# Side-chain substitutions in a minibinder against a DUF982 protein

The target is a DUF982 domain-containing protein from the Rhizobium/Agrobacterium group. Its site is a largely helical surface, where hydrophobic residues lie among charged and polar ones. Two helices of a 93-residue minibinder, and the loop between them, face this surface. All structures and effects described here are computed, not measured.

Target sequence: MKTILFPADRRLAEVKRCSALLQALHGEEANRFWRSEMIHFVAAMRIAGAEDEDIRAQAGLFLKAVQIELEIAAGRETSVGG

Starting binder sequence: NEAEEIIEEILEIQRKIFQKLVDRFIEDELDEAISTEIAREVTKLFKSSVEFIRELYKAAANGDDEEILKAAKKFKKELEELLKEIEEEEEEQ

Co-folded model of the target and the binder:
């Protein structure tokens, strides 16, 4: 059975959305947001028929992508200044 | 050089931590307390990584190789401590 995965362009859009929201959220709000996003990410893949092994791999890649976007934003803020 | 080697190690440790947190989350996602704590650790790692990048850019802008190395060693230590905590939790199961 072929695993159904998110298209690369949609995954990028979700990464940028999560990065932007995480930049605005602090403390427990950020924690609750991220828990909700992880739950929805996993649920969507399960509904699409993905096996847990694929979900684990894709979730790991997603987290790394969000981290990279946060790092890019931080570097841009440092460059732009004030 | 030494800073570059440490940064490569940081990237690998981060990858391991993210994978362990994802694995744990998938196993325990219906437990609100556990899944919330996992999400909190993910968010903490994001924030620490951002702060590390800010320290690197500032040190690099000043041409301060000693500060680059210091920031990398500090962040690596923080990641090693987090990985150790996660591994200890796995052993308690």
């Amino acid at each position: 059975m072929k695993t159904i995965l998110f298209p690369a362009d949609r995954r990028l859009a979700e990464v940028k959305r999560c990065s932007a929201l995480l930049q605005a959220l602090h403390g427990e709000e950020a924690n609750r947001f991220w828990r909700s996003e992880m739950i929805h990410f996993v649920a969507a893949m399960r509904i699409a028929g993905a096996e847990d092994e694929d979900i684990r791999a894709q979730a790991g890649l997603f987290l790394k992508a969000v981290q990279i976007e946060l790092e890019i934003a931080a570097g841009r803020e440092t460059s732009v200044g004030g | 050089n030494e800073a570059e080697e440490i940064i490569e190690e940081i990237l690998e440790i981060q990858r391991k931590i993210f994978q362990k947190l994802v694995d744990r989350f998938i196993e325990d996602e219906l437990d609100e307390a556990i899944s919330t704590e996992i999400a909190r650790e993910v968010t903490k790692l994001f924030k620490s990584s951002v702060e590390f990048i800010r320290e690197l850019y500032k040190a690099a802008a000043n041409g301060d190789d000693e500060e680059i190395l210091k920031a990398a060693k500090k962040f690596k230590k923080e990641l090693e401590e987090l990985l150790k905590e996660i591994e200890e939790e796995e052993e308690e199961q």

Each round applies binder substitutions to the best design so far and compares the variant with it.

## The two binder helices

In round 1, p.Leu11Phe, p.Val22Ala and p.Glu32Lys together appear to impair predicted binding severely. Binder Val22 originally rests against target Arg56, Ala59 and Leu63, whereas Leu11 has no stable contact and Glu32 only grazes target Arg35. Alanine may leave a gap, and lysine may repel Arg35, but the variant cannot be placed reliably and the cause remains open.

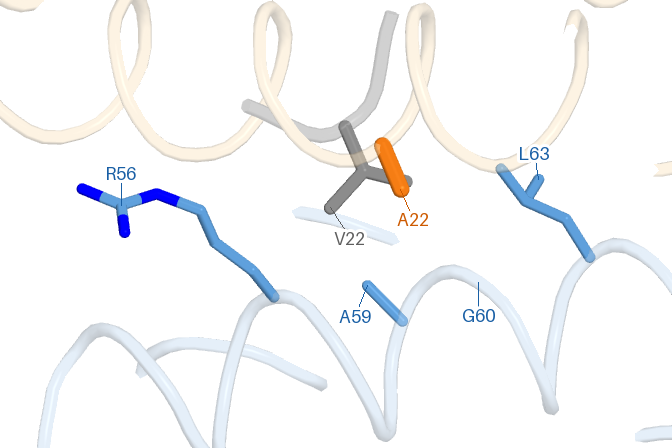
p.Val22Ala beside target Arg56, Ala59 and Leu63, with the old side chain gray, the new one orange and target residues blue. Dashes in these pictures mark polar contacts in a single prediction; the text counts only contacts that most of the models share.

For p.Ile53Val with p.Tyr57Val in round 2, the prediction is that binding improves. Binder position 53 stays against target Glu71, while position 57 keeps Thr78 and releases Gly75. Binder Val50 and Lys58 newly reach target Ala74 and Thr78, respectively, suggesting that smaller side chains let the helices settle together. Both substitutions are carried forward.

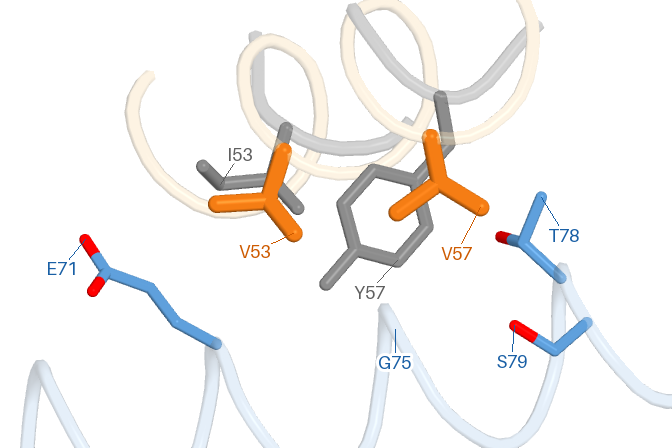
p.Ile53Val and p.Tyr57Val with target Glu71, Gly75 and Thr78.

Predicted binding after p.Arg54Phe in round 3 is much weaker. Binder Arg54 forms a salt bridge with target Glu77, which a neutral aromatic ring cannot replace. The variant has no dependable modelled position, so lost charge and poorly fitting bulk both remain plausible causes.

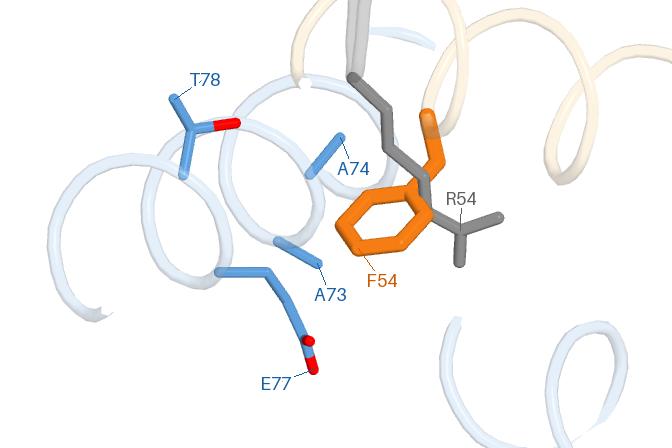
p.Arg54Phe near target Ala74, Glu77 and Thr78.

Round 4 builds p.Gln14Leu and p.Ile26Val into the best design so far, giving a much weaker predicted binder. Leucine cannot maintain the hydrogen bond from binder Gln14 to target Gln67. Binder position 26 keeps target Arg56 but trades Ile55 for Asp52, and the second helix loses contacts with target Asn31 and Arg35. Either substitution could be responsible.

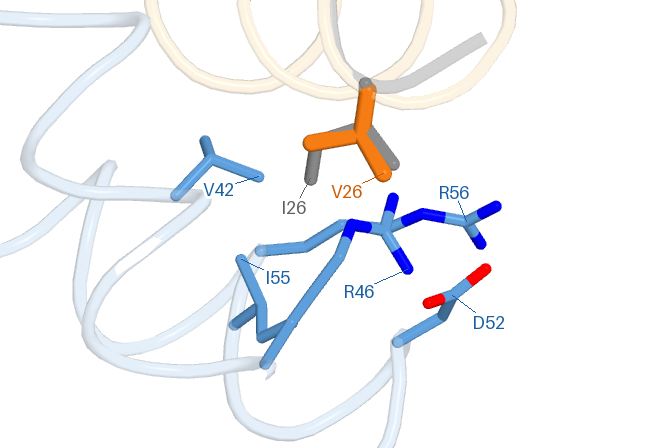
p.Ile26Val among target Asp52, Ile55 and Arg56.

## Polar edges and the connecting loop

Against the best design so far, the round 5 variant, p.Phe18Tyr with p.Arg40Glu, is predicted to bind about equally well. Binder Tyr18 preserves the ring's contacts with target Leu63 and Lys64 and adds a hydrogen bond to Gln67. Binder position 40 touches target Asn31 with either charge. The new bond brings no net gain, and neither substitution is kept.

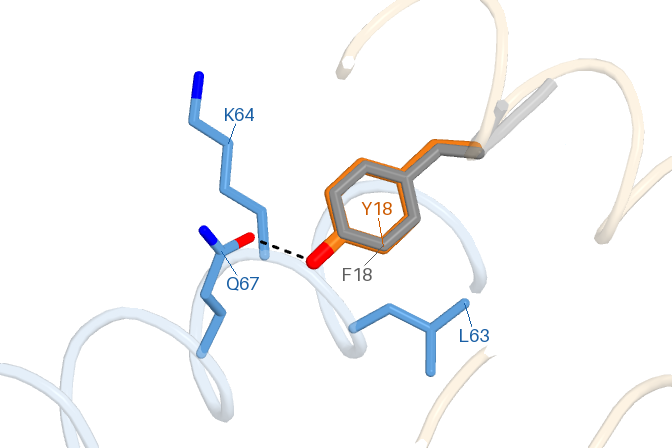
p.Phe18Tyr beside target Leu63, Lys64 and Gln67.

In round 6, p.Glu27Lys appears to leave predicted binding unchanged. Neither side chain makes a lasting contact with the target, which probably explains why the charge reversal is tolerated. Binder Glu27 is retained.

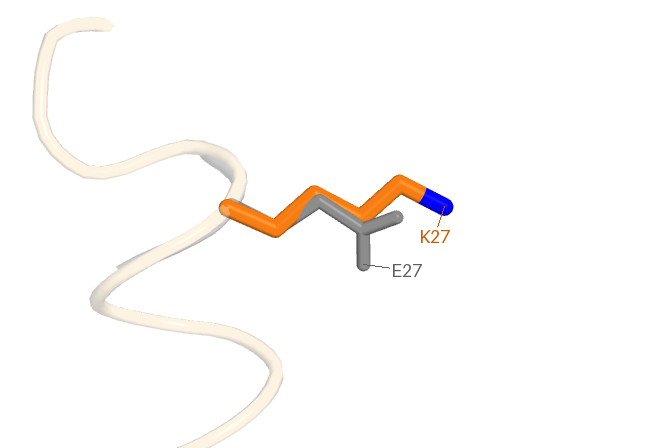
p.Glu27Lys, with no target residue near enough to be drawn.

With p.Ala39Thr and p.Arg40Lys in round 7, modelled binding deteriorates. Binder Ala39 sits against target Asn31, Trp34 and Arg35. Threonine keeps the latter two and hydrogen-bonds to Asn31, while binder Lys40 adds a backbone-mediated bond to Asn31. These contacts do not explain the decline, although a branched residue may fit poorly where alanine sat.

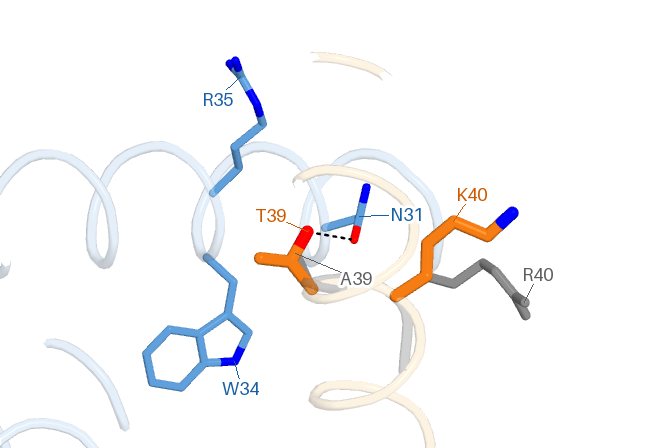
p.Ala39Thr and p.Arg40Lys against target Asn31, Trp34 and Arg35.

After p.Asp23Glu, p.Ser49Asn and p.Lys58Asn in round 8, predicted binding is far weaker. Binder Glu23 touches target Arg56 but loses the salt bridge made by aspartate, despite having the same charge. Binder Asn49 keeps serine's hydrogen bond to target Glu71 but not the one to Gln67, and Asn58 scarcely reaches target Thr78. Side-chain length may matter at each position, but the effects cannot be separated.

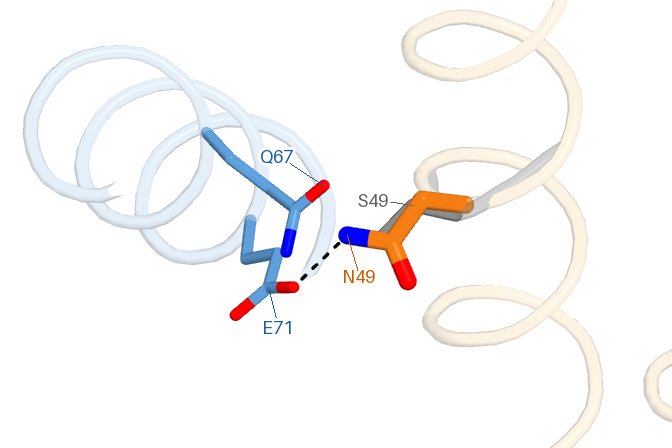
p.Ser49Asn between target Gln67 and Glu71.

Introducing p.Glu29Tyr, p.Val50Leu and p.Arg54Tyr in round 9 yields a far weaker predicted binder, with no reliable placement. Tyrosines cannot reproduce the salt bridges from binder Glu29 to target Arg46 and from binder Arg54 to target Glu77. Leucine also adds bulk where binder Val50 meets target Leu70 and Ala74. The outcome echoes round 3 without isolating position 54.

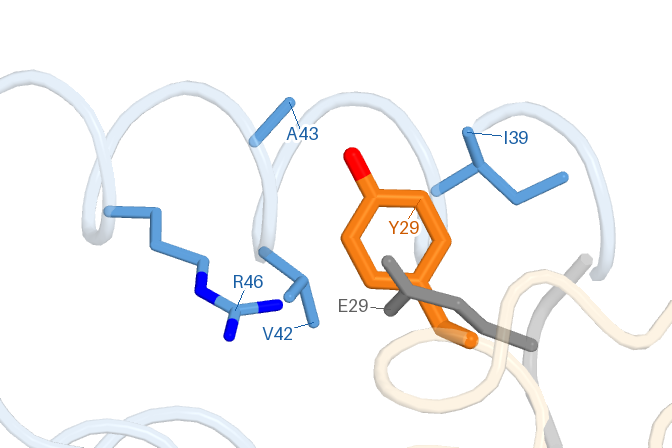
p.Glu29Tyr near target Ile39, Val42 and Arg46.

## The hydrophobic face and its borders

Compared with the best design so far, the p.Val50Ser variant of round 10 is predicted to be much the stronger binder. Binder Val50 presses against target Leu70 and Ala74, whereas serine only brushes these residues and Glu71. Binder Arg54 now lies against target Ala74, although its salt bridge to Glu77 is no longer evident. Valine may have been holding the helices apart, so that a smaller side chain improves the overall fit. Ser50 is carried forward.

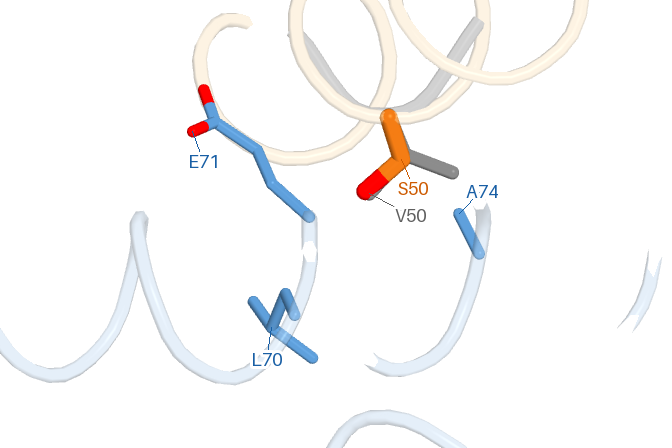
p.Val50Ser facing target Leu70, Glu71 and Ala74.

In round 11, p.Phe25Leu appears to impair predicted binding greatly. Binder Phe25 spans target Met38, Ile39 and Val42, but leucine no longer reaches Ile39. A new salt bridge between binder Arg40 and target Glu28 does not compensate. This hydrophobic patch seems to need the broad coverage of the ring.

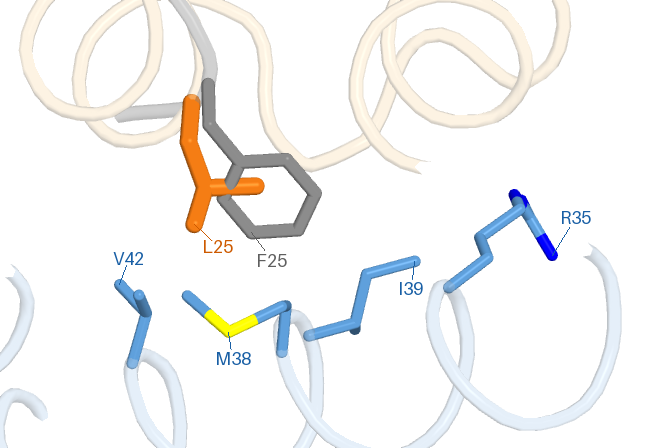
p.Phe25Leu against target Met38, Ile39 and Val42.

For p.Leu45Ile with p.Arg54Glu in round 12, computed binding deteriorates sharply. Binder position 45 makes only marginal contact with target Gln67 in either form. Binder Glu54 still touches target Ala74 but brings a negative charge close to Glu77. Repulsion is the likelier explanation, consistent with the earlier losses on replacing Arg54, though isoleucine may contribute.

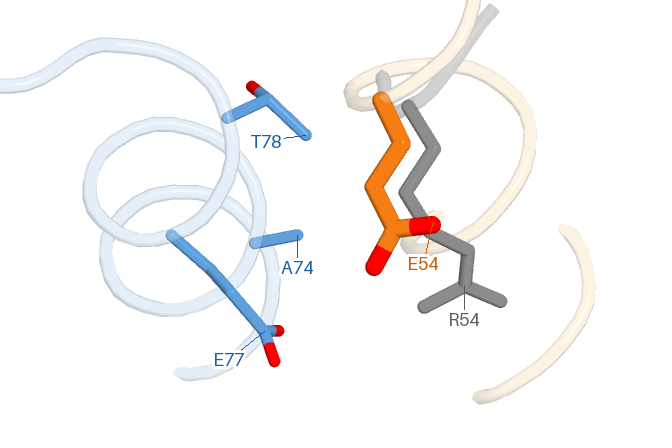
p.Arg54Glu near target Ala74 and Glu77.

Predicted binding after p.Val42Met in round 13 is about the same. Binder Met42 keeps valine's contacts with target Trp34 and Leu63 and extends to Met38, while binder Phe25 exchanges target Val42 for Arg35. The flexible side chain seems to redistribute packing without improving it, and valine is retained.

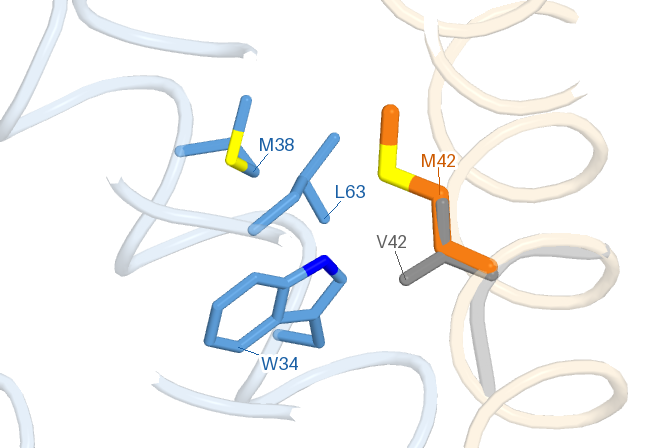
p.Val42Met among target Trp34, Met38 and Leu63.

The round 14 variant, carrying p.Asp23Tyr, p.Arg40Asn and p.Lys47Gly, is a much weaker predicted binder, and its position on the target is uncertain. Tyrosine removes the charge that pairs binder Asp23 with target Arg56. Binder Arg40 previously contacts target Asn31, and Lys47 just skims target Gly27. Glycine could also destabilize the binder helix, so the lost salt bridge is only one candidate.

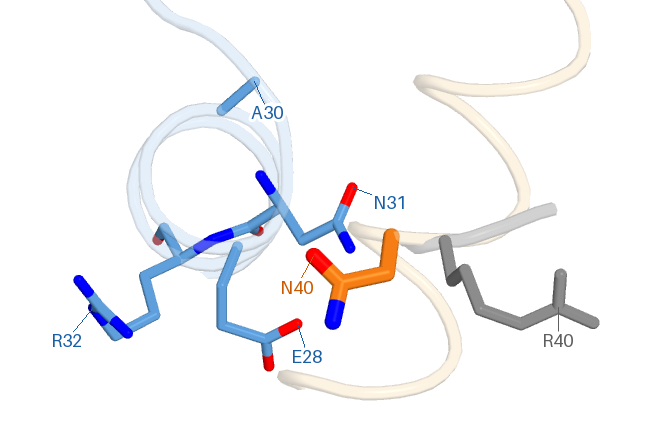
p.Arg40Asn near target Glu28, Ala30 and Asn31, with the variant laid onto the earlier design's pose.

Relative to the best design so far, p.Ser50Ala in round 15 probably gives an equally good binder in the model. Like serine, alanine makes only light contact with target Leu70 and Ala74. This suggests that the gain in round 10 comes from small size rather than from the hydroxyl group. Ser50 stays.

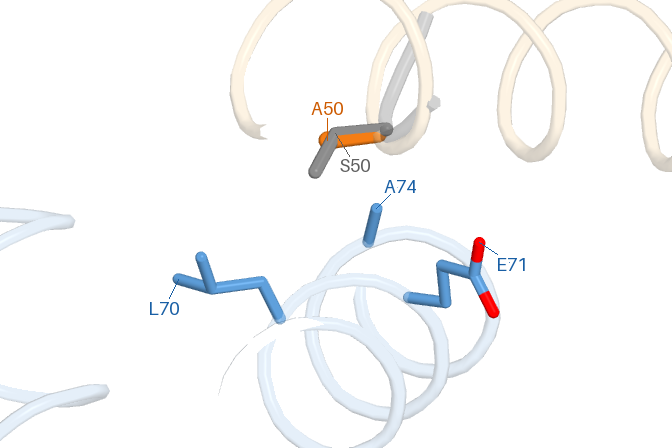
p.Ser50Ala facing target Leu70, Glu71 and Ala74.

## The surfaces around target Arg35, Arg46 and Arg56

In round 16, p.Val22Thr and p.Glu29Tyr appear to impair predicted binding. Binder Thr22 keeps target Ala59 but loses Arg56. Binder Tyr29 replaces the salt bridge to target Arg46 with packing across Ile39, Val42 and Arg46. Nearby, binder Ile34 gains target Arg35 and Ile39, while binder Ser35 and Phe25 lose those respective partners. The cost could lie in this rearrangement or in the added polarity at position 22.

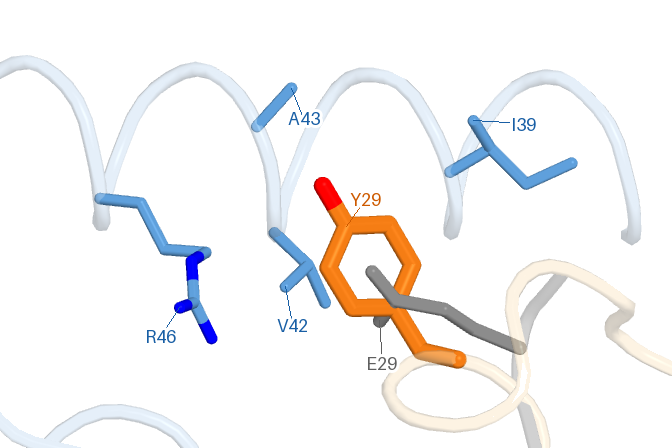
p.Glu29Tyr alongside target Ile39, Val42 and Arg46.

With p.Ala39Leu, p.Lys47Arg and p.Arg54Asn in round 17, predicted binding deteriorates severely, and no trustworthy complex emerges. Leucine may crowd the space that binder Ala39 occupies against target Asn31, Trp34 and Arg35. Asparagine removes the length and charge of binder Arg54 beside target Ala74. The exchange at position 47, which hardly meets the target, is conservative, but no substitution is tested alone.

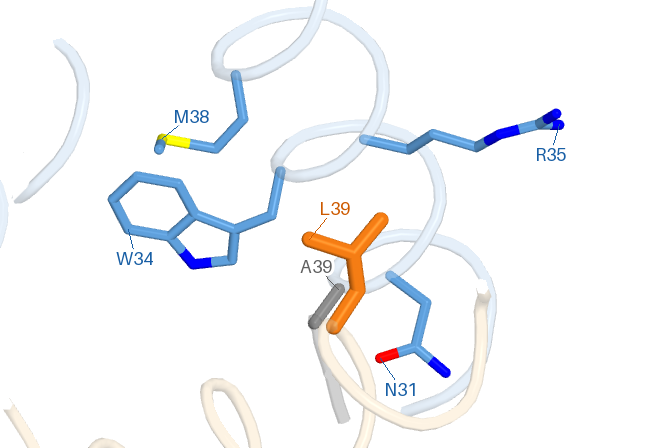
p.Ala39Leu beside target Asn31, Trp34 and Arg35.

After p.Phe18Arg, p.Ile26Val and p.Asn62Ala in round 18, predicted binding is stronger. Binder Arg18 keeps the contacts with target Leu63 and Lys64 and hydrogen-bonds to Gln67, despite bringing positive charge near Lys64. Binder Val26 retains target Ile55 and Arg56 and gains a backbone-mediated hydrogen bond to Arg46. Position 62 stays clear of the target. All three are carried forward, with no individual credit possible. The tolerance of Val26 here points toward p.Gln14Leu as the problem in round 4, although the backgrounds differ.

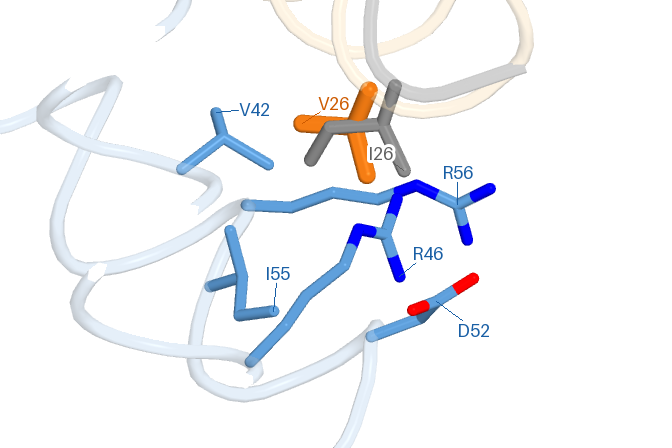
p.Ile26Val among target Arg46, Ile55 and Arg56.

Round 19 combines p.Glu29Tyr and p.Arg40Glu, giving a predicted binder that is neither stronger nor weaker. Binder Tyr29 again exchanges its salt bridge for packing on target Ile39, Val42 and Arg46. Binder Glu40 keeps target Asn31 but approaches the like-charged Glu28, and binder Thr36 gains a hydrogen bond to target Arg35. Neither substitution is kept. Since tyrosine is tolerated here, p.Val22Thr becomes the likelier cause of the round 16 decline.

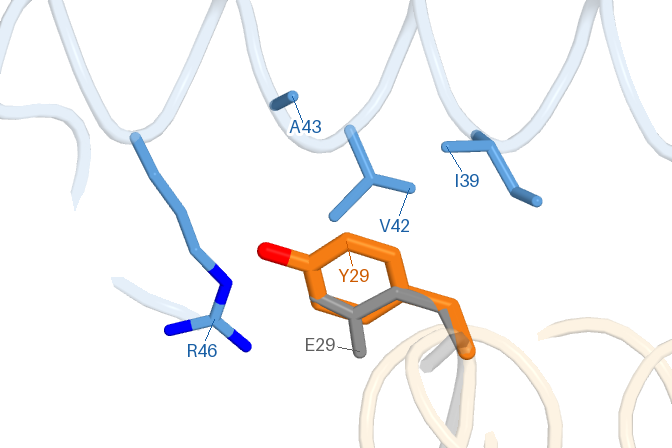
p.Glu29Tyr next to target Ile39, Val42 and Arg46.

## The resulting interface

The best design overall comes from round 18 and carries p.Phe18Arg, p.Ile26Val, p.Val50Ser, p.Ile53Val, p.Tyr57Val and p.Asn62Ala. Its interface is modelled with confidence, and its predicted binding is far better than that of the starting design.

Final binder sequence: NEAEEIIEEILEIQRKIRQKLVDRFVEDELDEAISTEIAREVTKLFKSSSEFVRELVKAAAAGDDEEILKAAKKFKKELEELLKEIEEEEEEQ

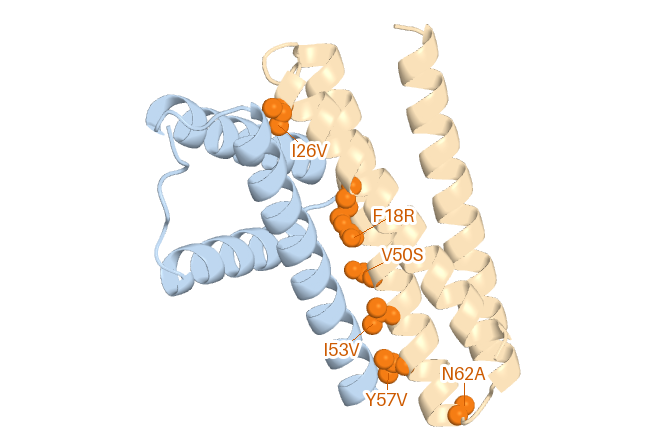
The whole final complex, with the target pale blue, the binder pale orange and side chains that differ from the start as orange spheres.

The predictions favor a hydrophobic center with a large aromatic residue at binder position 25, covering target Met38, Ile39 and Val42. Binder Phe46 contacts target Leu22, Trp34, Leu63, Val66, Gln67 and Leu70 and looks like another anchor, though it is never varied. Valine or methionine suits binder position 42, and valine appears preferable at 22. Small residues are favored where the helices approach closely: serine or alanine at binder position 50, the valine pair at 53 and 57, and probably alanine at 39.

Around this center, the predictions favor binder Arg54 near target Ala74 and Glu77 and, on evidence from combined substitutions only, Asp23 opposite target Arg56, with Gln14 and Ser49 bonding to target Gln67. Binder positions 18, 27, 29 and 40 seem more permissive. The changes to avoid are shrinking Phe25, adding bulk at 39 or 50, replacing Arg54 and disturbing those polar pairings. An added contact or hydrogen bond does not by itself improve predicted binding to this target.